# Reading a Strand and a Greasy Helix: Nanobody Changes Against bS16

The target is bS16, a protein of the bacterial small ribosomal subunit, here from *Sorangium cellulosum*. The binder is a nanobody, a single antibody domain that reaches its target mostly through three loops, CDR1 to CDR3. The site poses a mixed problem: an exposed strand offers backbone for pairing, neighboring helices offer small greasy side chains, and arginines and lysines are scattered around both. A good binder has to satisfy all three.

Target sequence: MAVHIRLARAGTKKTPFYRIVVADQRSPRGGRFIERLGTYDPRRTEIRLDVPRVRHWISNGAQPTHTVALLLKHPGLAQAAAPADAAK

Starting binder sequence: QVQLVESGGGLVQAGGSLRLSCAASGRTDNIGTMGWFRQAPGKERESVAAILSIGGYTHYADSVKGRFTISRDNSKNTVYLQMNSLKPEDTAVYYCAAREYPLRLSPSYVDYWGQGTQVTVSS

Structure prediction before any mutation:
Amino acid sequence: MAVHIRLARAGTKKTPFYRIVVADQRSPRGGRFIERLGTYDPRRTEIRLDVPRVRHWISNGAQPTHTVALLLKHPGLAQAAAPADAAK
Amino acid sequence: QVQLVESGGGLVQAGGSLRLSCAASGRTDNIGTMGWFRQAPGKERESVAAILSIGGYTHYADSVKGRFTISRDNSKNTVYLQMNSLKPEDTAVYYCAAREYPLRLSPSYVDYWGQGTQVTVSS
């Protein structure tokens, strides 16, 4: 039985919002899932992940879908500006 | 909550190599990205390289591509910056940096900074 890490549509048709879940590959989209792993908010370009749980599932053979794999590639730091706020 | 400690800095002749280490301790479970910044005298701190905690993807500043390599050990709490073919303009204080989830994909801030380690490249 193969499990995937995939997006599950939530929110409204005008404000899409996604849950990141692990589910059996045979489960219909929007159907049952095994565990909620995080969220993706495309309007804010924001990703929330339970990192230990994501690592757990991947190490046990869960396969991210192509869309989730692309989200996991996006860096946070490479585009951060260094602040000039080094306190005295 | 998260402490970052750099090591491996020092004085090296141009063309030489150094390897920087950054060990993360504390509540490291939500770290999404680790990386390195540097600040040369009289300049603003700039991004050098970054590595993501899931997938191991890396990014580099154009000025260091092909010379520097960022990597992570199997514990995932230590990252390294291998610096080869060093030039005098690489002279700077190098800071380890980390971001936790949630990540905005267009972020402007770092959640945790290390104390910095000096790298000096003599001609």

Residues are numbered along each chain as shown. The structures and the outcomes are both computed, not measured: a model predicts each interface and judges from it how binding shifts. Whether any of these designs really binds is unknown.

In the starting model, CDR3 lies along the target strand T45 to L49. Binder L103 and L105 pair with it backbone to backbone, at target I47 and T45, while binder Y101 and P102 cover its side chains. CDR2 sits over the helices, with I54 against target V51, V54, R55 and L72. Each step below changes the incumbent, the best design so far, and a change is kept only if the prediction improves.

## Step 1: Y101L

Carrying Y101L, the binder is predicted to be impaired in binding relative to the incumbent, which stays the starting design. Y101, in CDR3, rests on target I47, R48, L49 and V51. The model gives no reliable placement for L101, so its new contacts cannot be read. Leucine is greasy but lacks the flat aromatic ring, and that loss probably matters on this broad patch.

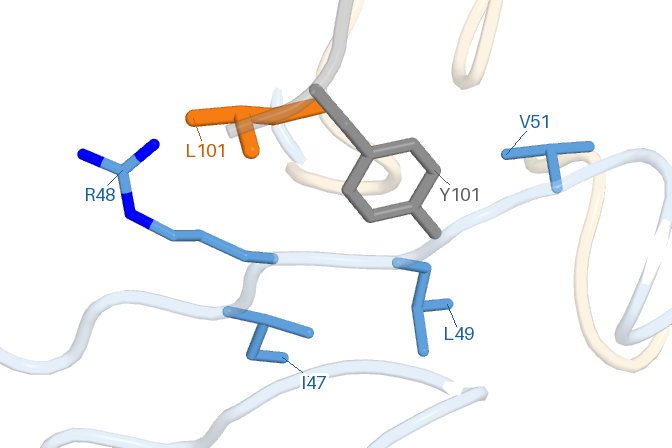
Close-up of Y101L, laid onto the earlier design's pose, with the old side chain in gray, the new one in orange and target residues I47, R48, L49 and V51 in blue. Here and below, any dashes link polar atoms that lie close in one sampled model; only those that persist from model to model count as bonds in the text.

## Step 2: Y101S + S108T

Under Y101S + S108T, the predicted affinity of the binder moves downward, and the incumbent stands. Serine at 101 is small and polar, so it likely gives up most of the tyrosine's cover over target I47, R48, L49 and V51. S108, also in CDR3, makes only slight contact with target A80 and A81. Neither new residue is placed with confidence, and the pair cannot be separated.

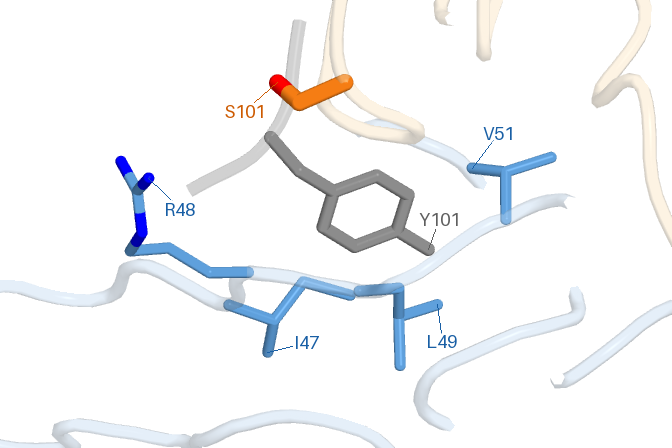
Close-up of Y101S with target residues I47, R48, L49 and V51.

## Step 3: A97G + Y101S

Our model estimates that A97G + Y101S diminishes binding, so the incumbent is unchanged. A97 sits at the base of CDR3 with no lasting target contact, whereas Y101 covers the strand. Again the new side chains have no trustworthy position. The loss of the large ring is the likelier cause, though glycine could also loosen the loop.

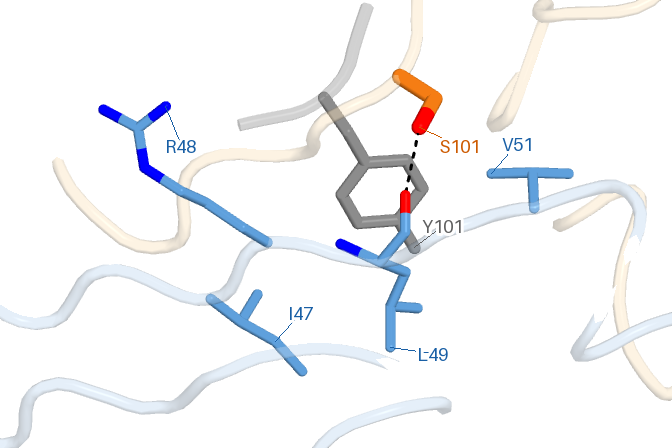
Close-up of Y101S, from the variant that also carries A97G, with target residues I47, R48, L49 and V51.

## Step 4: D29I + S53T

Tried next is D29I + S53T; binding to the target drops, per the model, and the starting design remains the incumbent. D29, in CDR1, lies against target P52. S53, in CDR2, uses its backbone to hydrogen-bond target R55. The variant's contacts are too uncertain to interpret. D29I removes a negative charge facing a largely basic target, which may contribute, but the two changes came together.

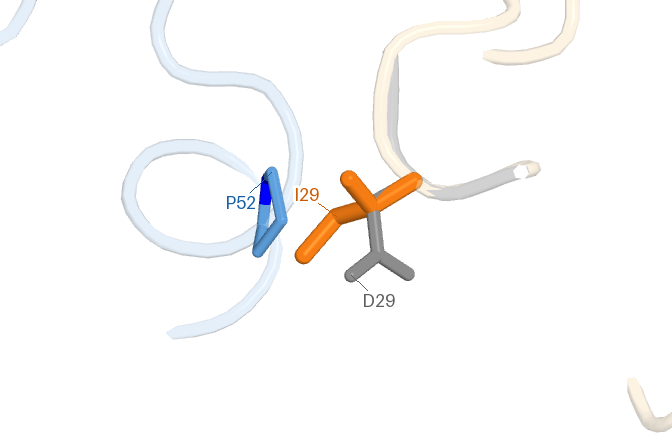
Close-up of D29I, laid onto the earlier design's pose, with target residue P52.

## Step 5: Y101F + R104Y

Following Y101F + R104Y, the complex with the target is predicted to be more stable, and this design becomes the incumbent. F101 keeps every contact Y101 had, with target I47, R48, L49 and V51, so the hydroxyl seems dispensable there. At 104, in CDR3, the arginine only brushed target R44, T45 and E46; Y104 hydrogen-bonds E46 and rests against it. Binder R99 also gains a hydrogen bond to the backbone of target G76. Replacing a positive charge near target R44 with a neutral ring plausibly helps, but the model does not divide the credit.

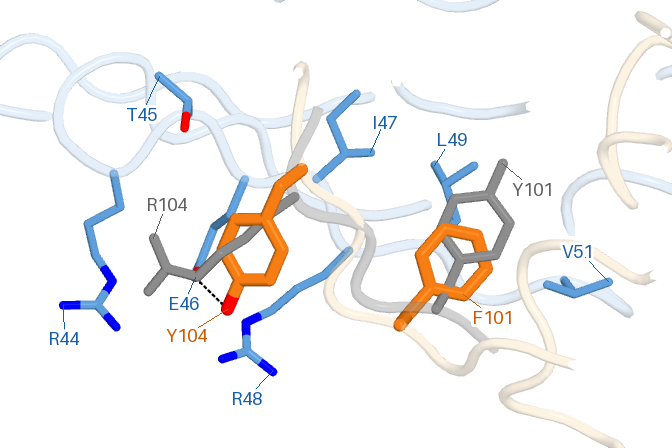
Close-up of Y101F and R104Y with target residues R44, T45, E46, I47, R48, L49 and V51.

## Step 6: L52E

Carrying L52E, the binder is predicted to be severely impaired in binding relative to the incumbent, which is retained. L52, in CDR2, nestles against target L72 and L77. E52 has no dependable modelled position. The simplest inference is that a charged side chain is costly where leucine meets leucine.

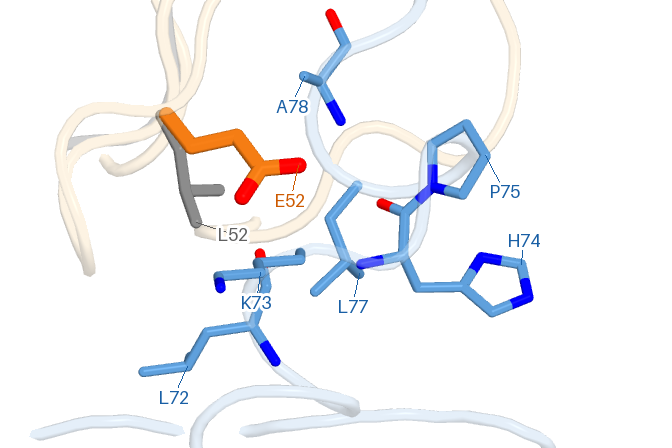
Close-up of L52E, laid onto the earlier design's pose, with target residues L72, K73, H74, P75, L77 and A78.

## Step 7: S106K

Under S106K, the predicted affinity of the binder moves upward, and the lysine is carried forward. S106, in CDR3, grazes target G76; K106 grazes T45 as well. Elsewhere, binder Y57 now reaches target A69 and binder S108 pairs backbone to backbone with Q79, while R99 loses its bond to G76. The lysine's own contacts are too slight to explain the gain.

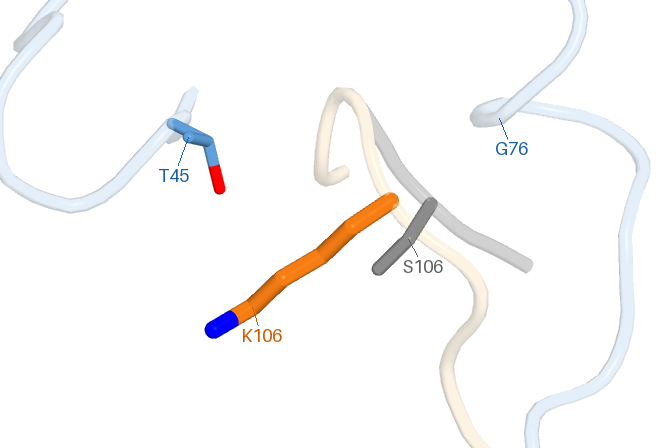
Close-up of S106K with target residues T45 and G76.

## Step 8: I54D + P102E

Our model estimates that I54D + P102E greatly diminishes binding, and the incumbent is kept. I54, in CDR2, sits among target L49, V51 and V54; P102, in CDR3, lies over E46 and R48. Neither acid receives a confident placement. Putting a charge into the greasy patch around I54 is probably expensive, and E102 would bring a second negative charge near target E46. The share of each is unknown.

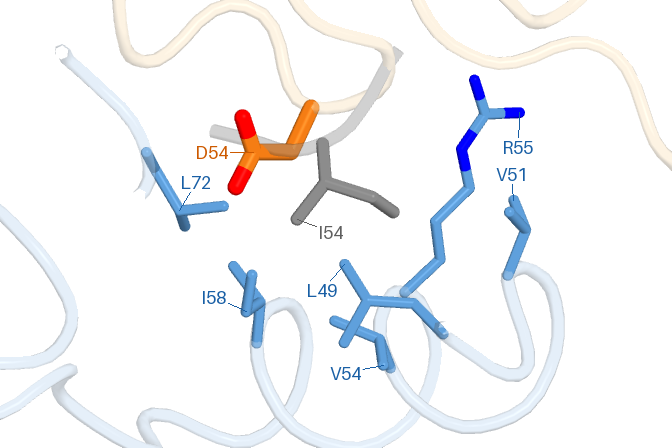
Close-up of I54D, laid onto the earlier design's pose, with target residues L49, V51, V54, R55, I58 and L72.

## Step 9: Y104K + Y109I

Tried on the same incumbent is Y104K + Y109I; binding to the target drops, per the model, and neither change is kept. K104 forms a salt bridge with target E46 and hydrogen-bonds the backbone of R44, yet its positive charge also lies close to that arginine's. At the far end of CDR3, Y109 covers target A82, while I109 only skims A81. Like charges at 104 and a lost ring at 109 could each contribute. A new salt bridge does not guarantee a better prediction.

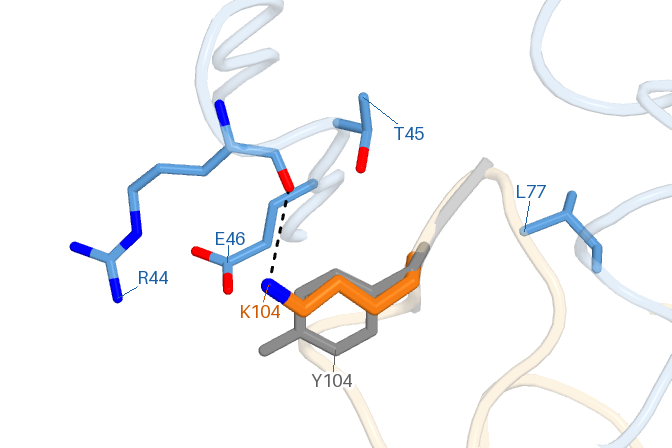
Close-up of Y104K with target residues R44, T45, E46 and L77.

## Step 10: Y104R + P107E

Following Y104R + P107E, the complex with the target is predicted to be far less stable, so the incumbent holds. R104, the starting residue, merely grazes target T45 and E46, without the tyrosine's hydrogen bond. P107, in CDR3, rests on target Q79 and A81; E107 keeps only a light touch on Q79. Binder L105 also loses contacts with target Y40 and H74, and S108 loses its pairing with Q79. R99 regains its bond to G76 and K106 leans on T45, but the thinner contacts elsewhere probably outweigh this.

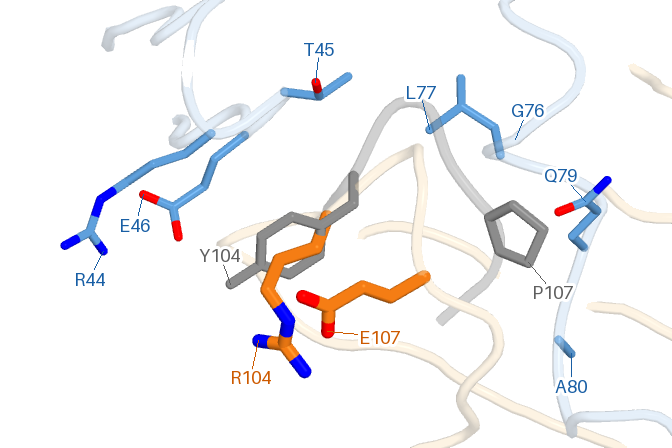
Close-up of Y104R and P107E with target residues R44, T45, E46, G76, L77, Q79 and A80.

## Step 11: I54Y

Carrying I54Y, the binder is predicted to be severely impaired in binding relative to the incumbent, which survives. This tests position 54 alone. Isoleucine touches target L49, V51 and V54; the tyrosine has no readable pose. Since it is bulkier and carries a polar hydroxyl, it may simply not fit the space isoleucine fills.

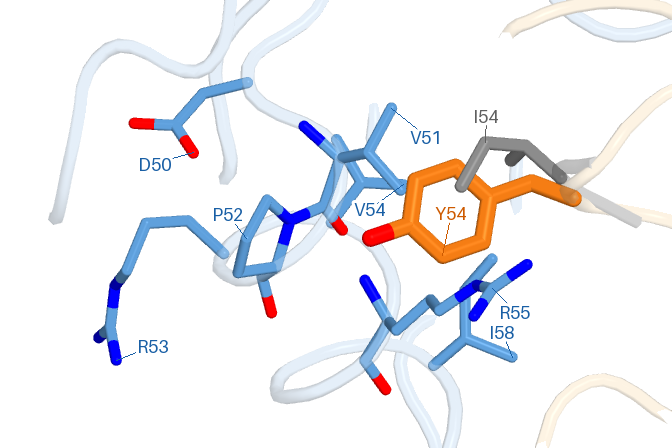
Close-up of I54Y, laid onto the earlier design's pose, with target residues D50, V51, P52, R53, V54, R55 and I58.

## Step 12: S53T + R99K

Under S53T + R99K, the predicted affinity of the binder moves upward, and both changes enter the incumbent. T53 only lightly meets target R55, losing the backbone hydrogen bond that S53 made. In CDR3, K99 keeps the side-chain hydrogen bonds to the backbone of target L77 and Q79, but not the packing on Q79. Binder P107 also loses A81. On paper the contacts shrink, so they do not explain the gain.

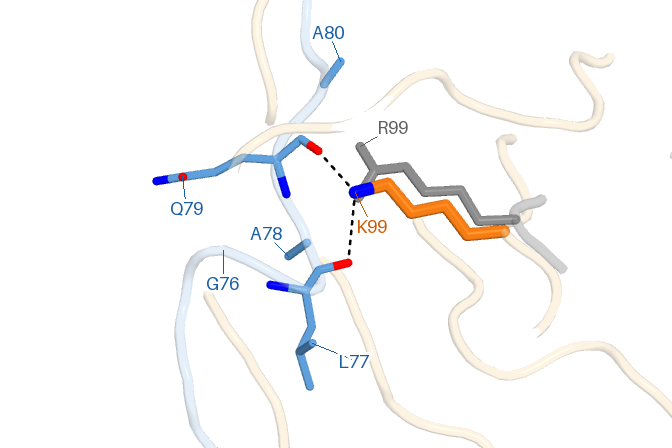
Close-up of R99K with target residues G76, L77, A78, Q79 and A80.

## Step 13: P102R

Our model estimates that P102R greatly diminishes binding, and the incumbent is left alone. P102 covers target E46 and R48, and the arginine's contacts cannot be resolved. Although E46 could attract it, R48 carries the same charge. Losing the compact, uncharged proline is a reasonable explanation.

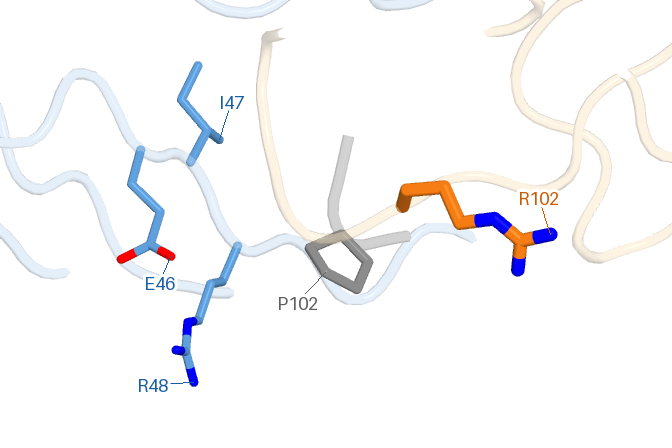
Close-up of P102R with target residues E46, I47 and R48.

## Step 14: L103Y

Tried at the center of CDR3 is L103Y; binding to the target drops sharply, per the model, and the leucine stays. L103 pairs with target I47 through its backbone and sets its side chain against L77. Y103 is not placed reliably. The larger, more polar side chain probably suits this greasy spot poorly.

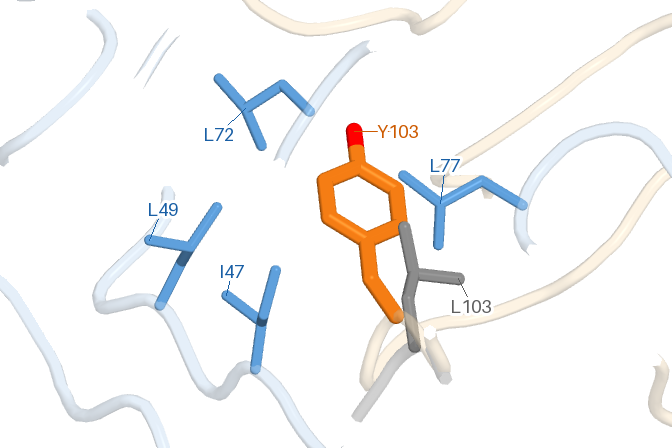
Close-up of L103Y with target residues I47, L49, L72 and L77.

## Step 15: K106F + Y109F

Following K106F + Y109F, the complex with the target is predicted to be far less stable, and the incumbent persists. K106 lightly touches target R44, T45 and G76, while Y109 rests on A81. Neither phenylalanine has a confident position. K106F trades a charged side chain for a greasy ring and Y109F removes a hydroxyl, but nothing here shows which matters more.

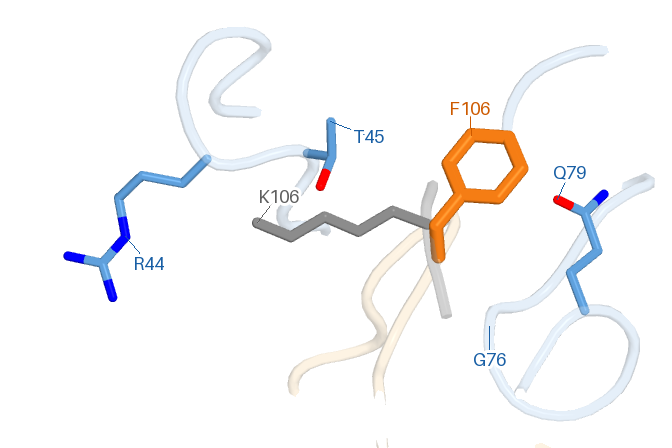
Close-up of K106F with target residues R44, T45, G76 and Q79.

## Step 16: T33A + T53S

Carrying T33A + T53S, the binder is predicted to be impaired in binding relative to the incumbent, which keeps both threonines. T33, in CDR1, just reaches target L77, and A33 does not. S53 recovers the backbone hydrogen bond to target R55, binder Y104 gains backbone pairing with L77, and P107 returns to A81. The contacts look richer, so they do not account for the loss.

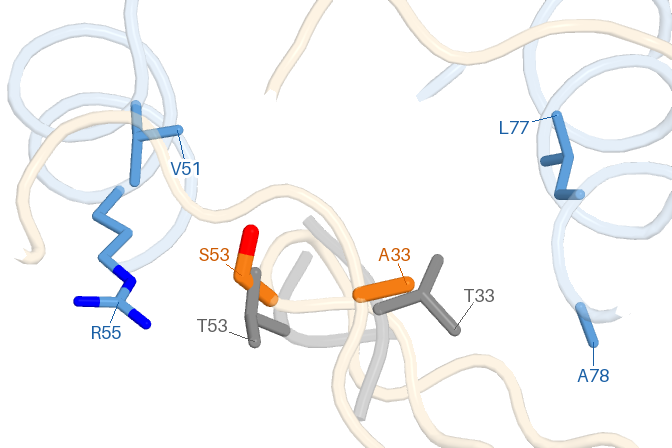
Close-up of T53S and T33A with target residues V51, R55, L77 and A78.

## The best design

The best design is the incumbent from step 12, carrying Y101F, R104Y, S106K, S53T and R99K. It is predicted to bind far better than the starting design.

Final binder sequence: QVQLVESGGGLVQAGGSLRLSCAASGRTDNIGTMGWFRQAPGKERESVAAILTIGGYTHYADSVKGRFTISRDNSKNTVYLQMNSLKPEDTAVYYCAAKEFPLYLKPSYVDYWGQGTQVTVSS

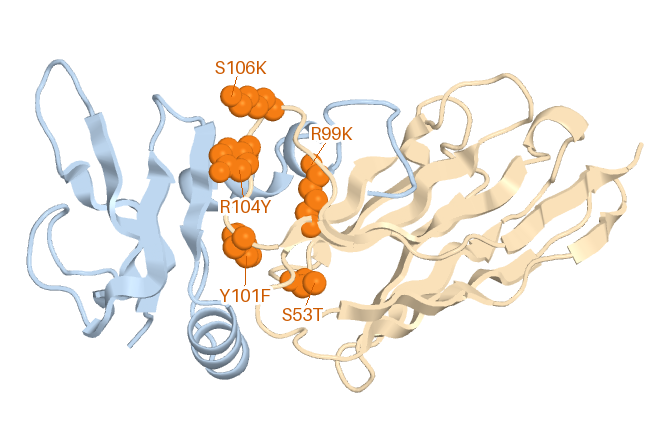
The whole final complex, with the target in pale blue, the binder in pale orange and the side chains that differ from the start as orange spheres.

## What this target wants from a binder

The predictions favor a CDR3 that lies along the target strand, with L103 and L105 pairing to I47 and T45. Position 101 wants an aromatic ring over I47 to V51: phenylalanine keeps the contacts, while every leucine or serine variant does worse. Position 102 favors compact proline over either charge, although the glutamate was tested only alongside another change. Position 103 favors leucine over tyrosine.

Over the helices, the predictions favor greasy side chains of the right size: leucine at 52, where glutamate fails badly, and isoleucine at 54, where tyrosine alone does too.

At 104, tyrosine beside E46 is favored over lysine or arginine, though each comparison included a second change. Lysine at 106 helps on its own, for reasons the contacts leave open. Lysine at 99 and threonine at 53 improved the prediction only as a pair; the threonine also appeared in a losing pair, so its own value is unsettled. Tyrosine at 109 and proline at 107 are best left alone, on similarly shared evidence.

The thing to avoid is charge in the greasy patches or extra bulk at 54 and 103. Counting contacts is no substitute for testing: a new salt bridge accompanied a loss, and a thinner set of contacts accompanied a gain.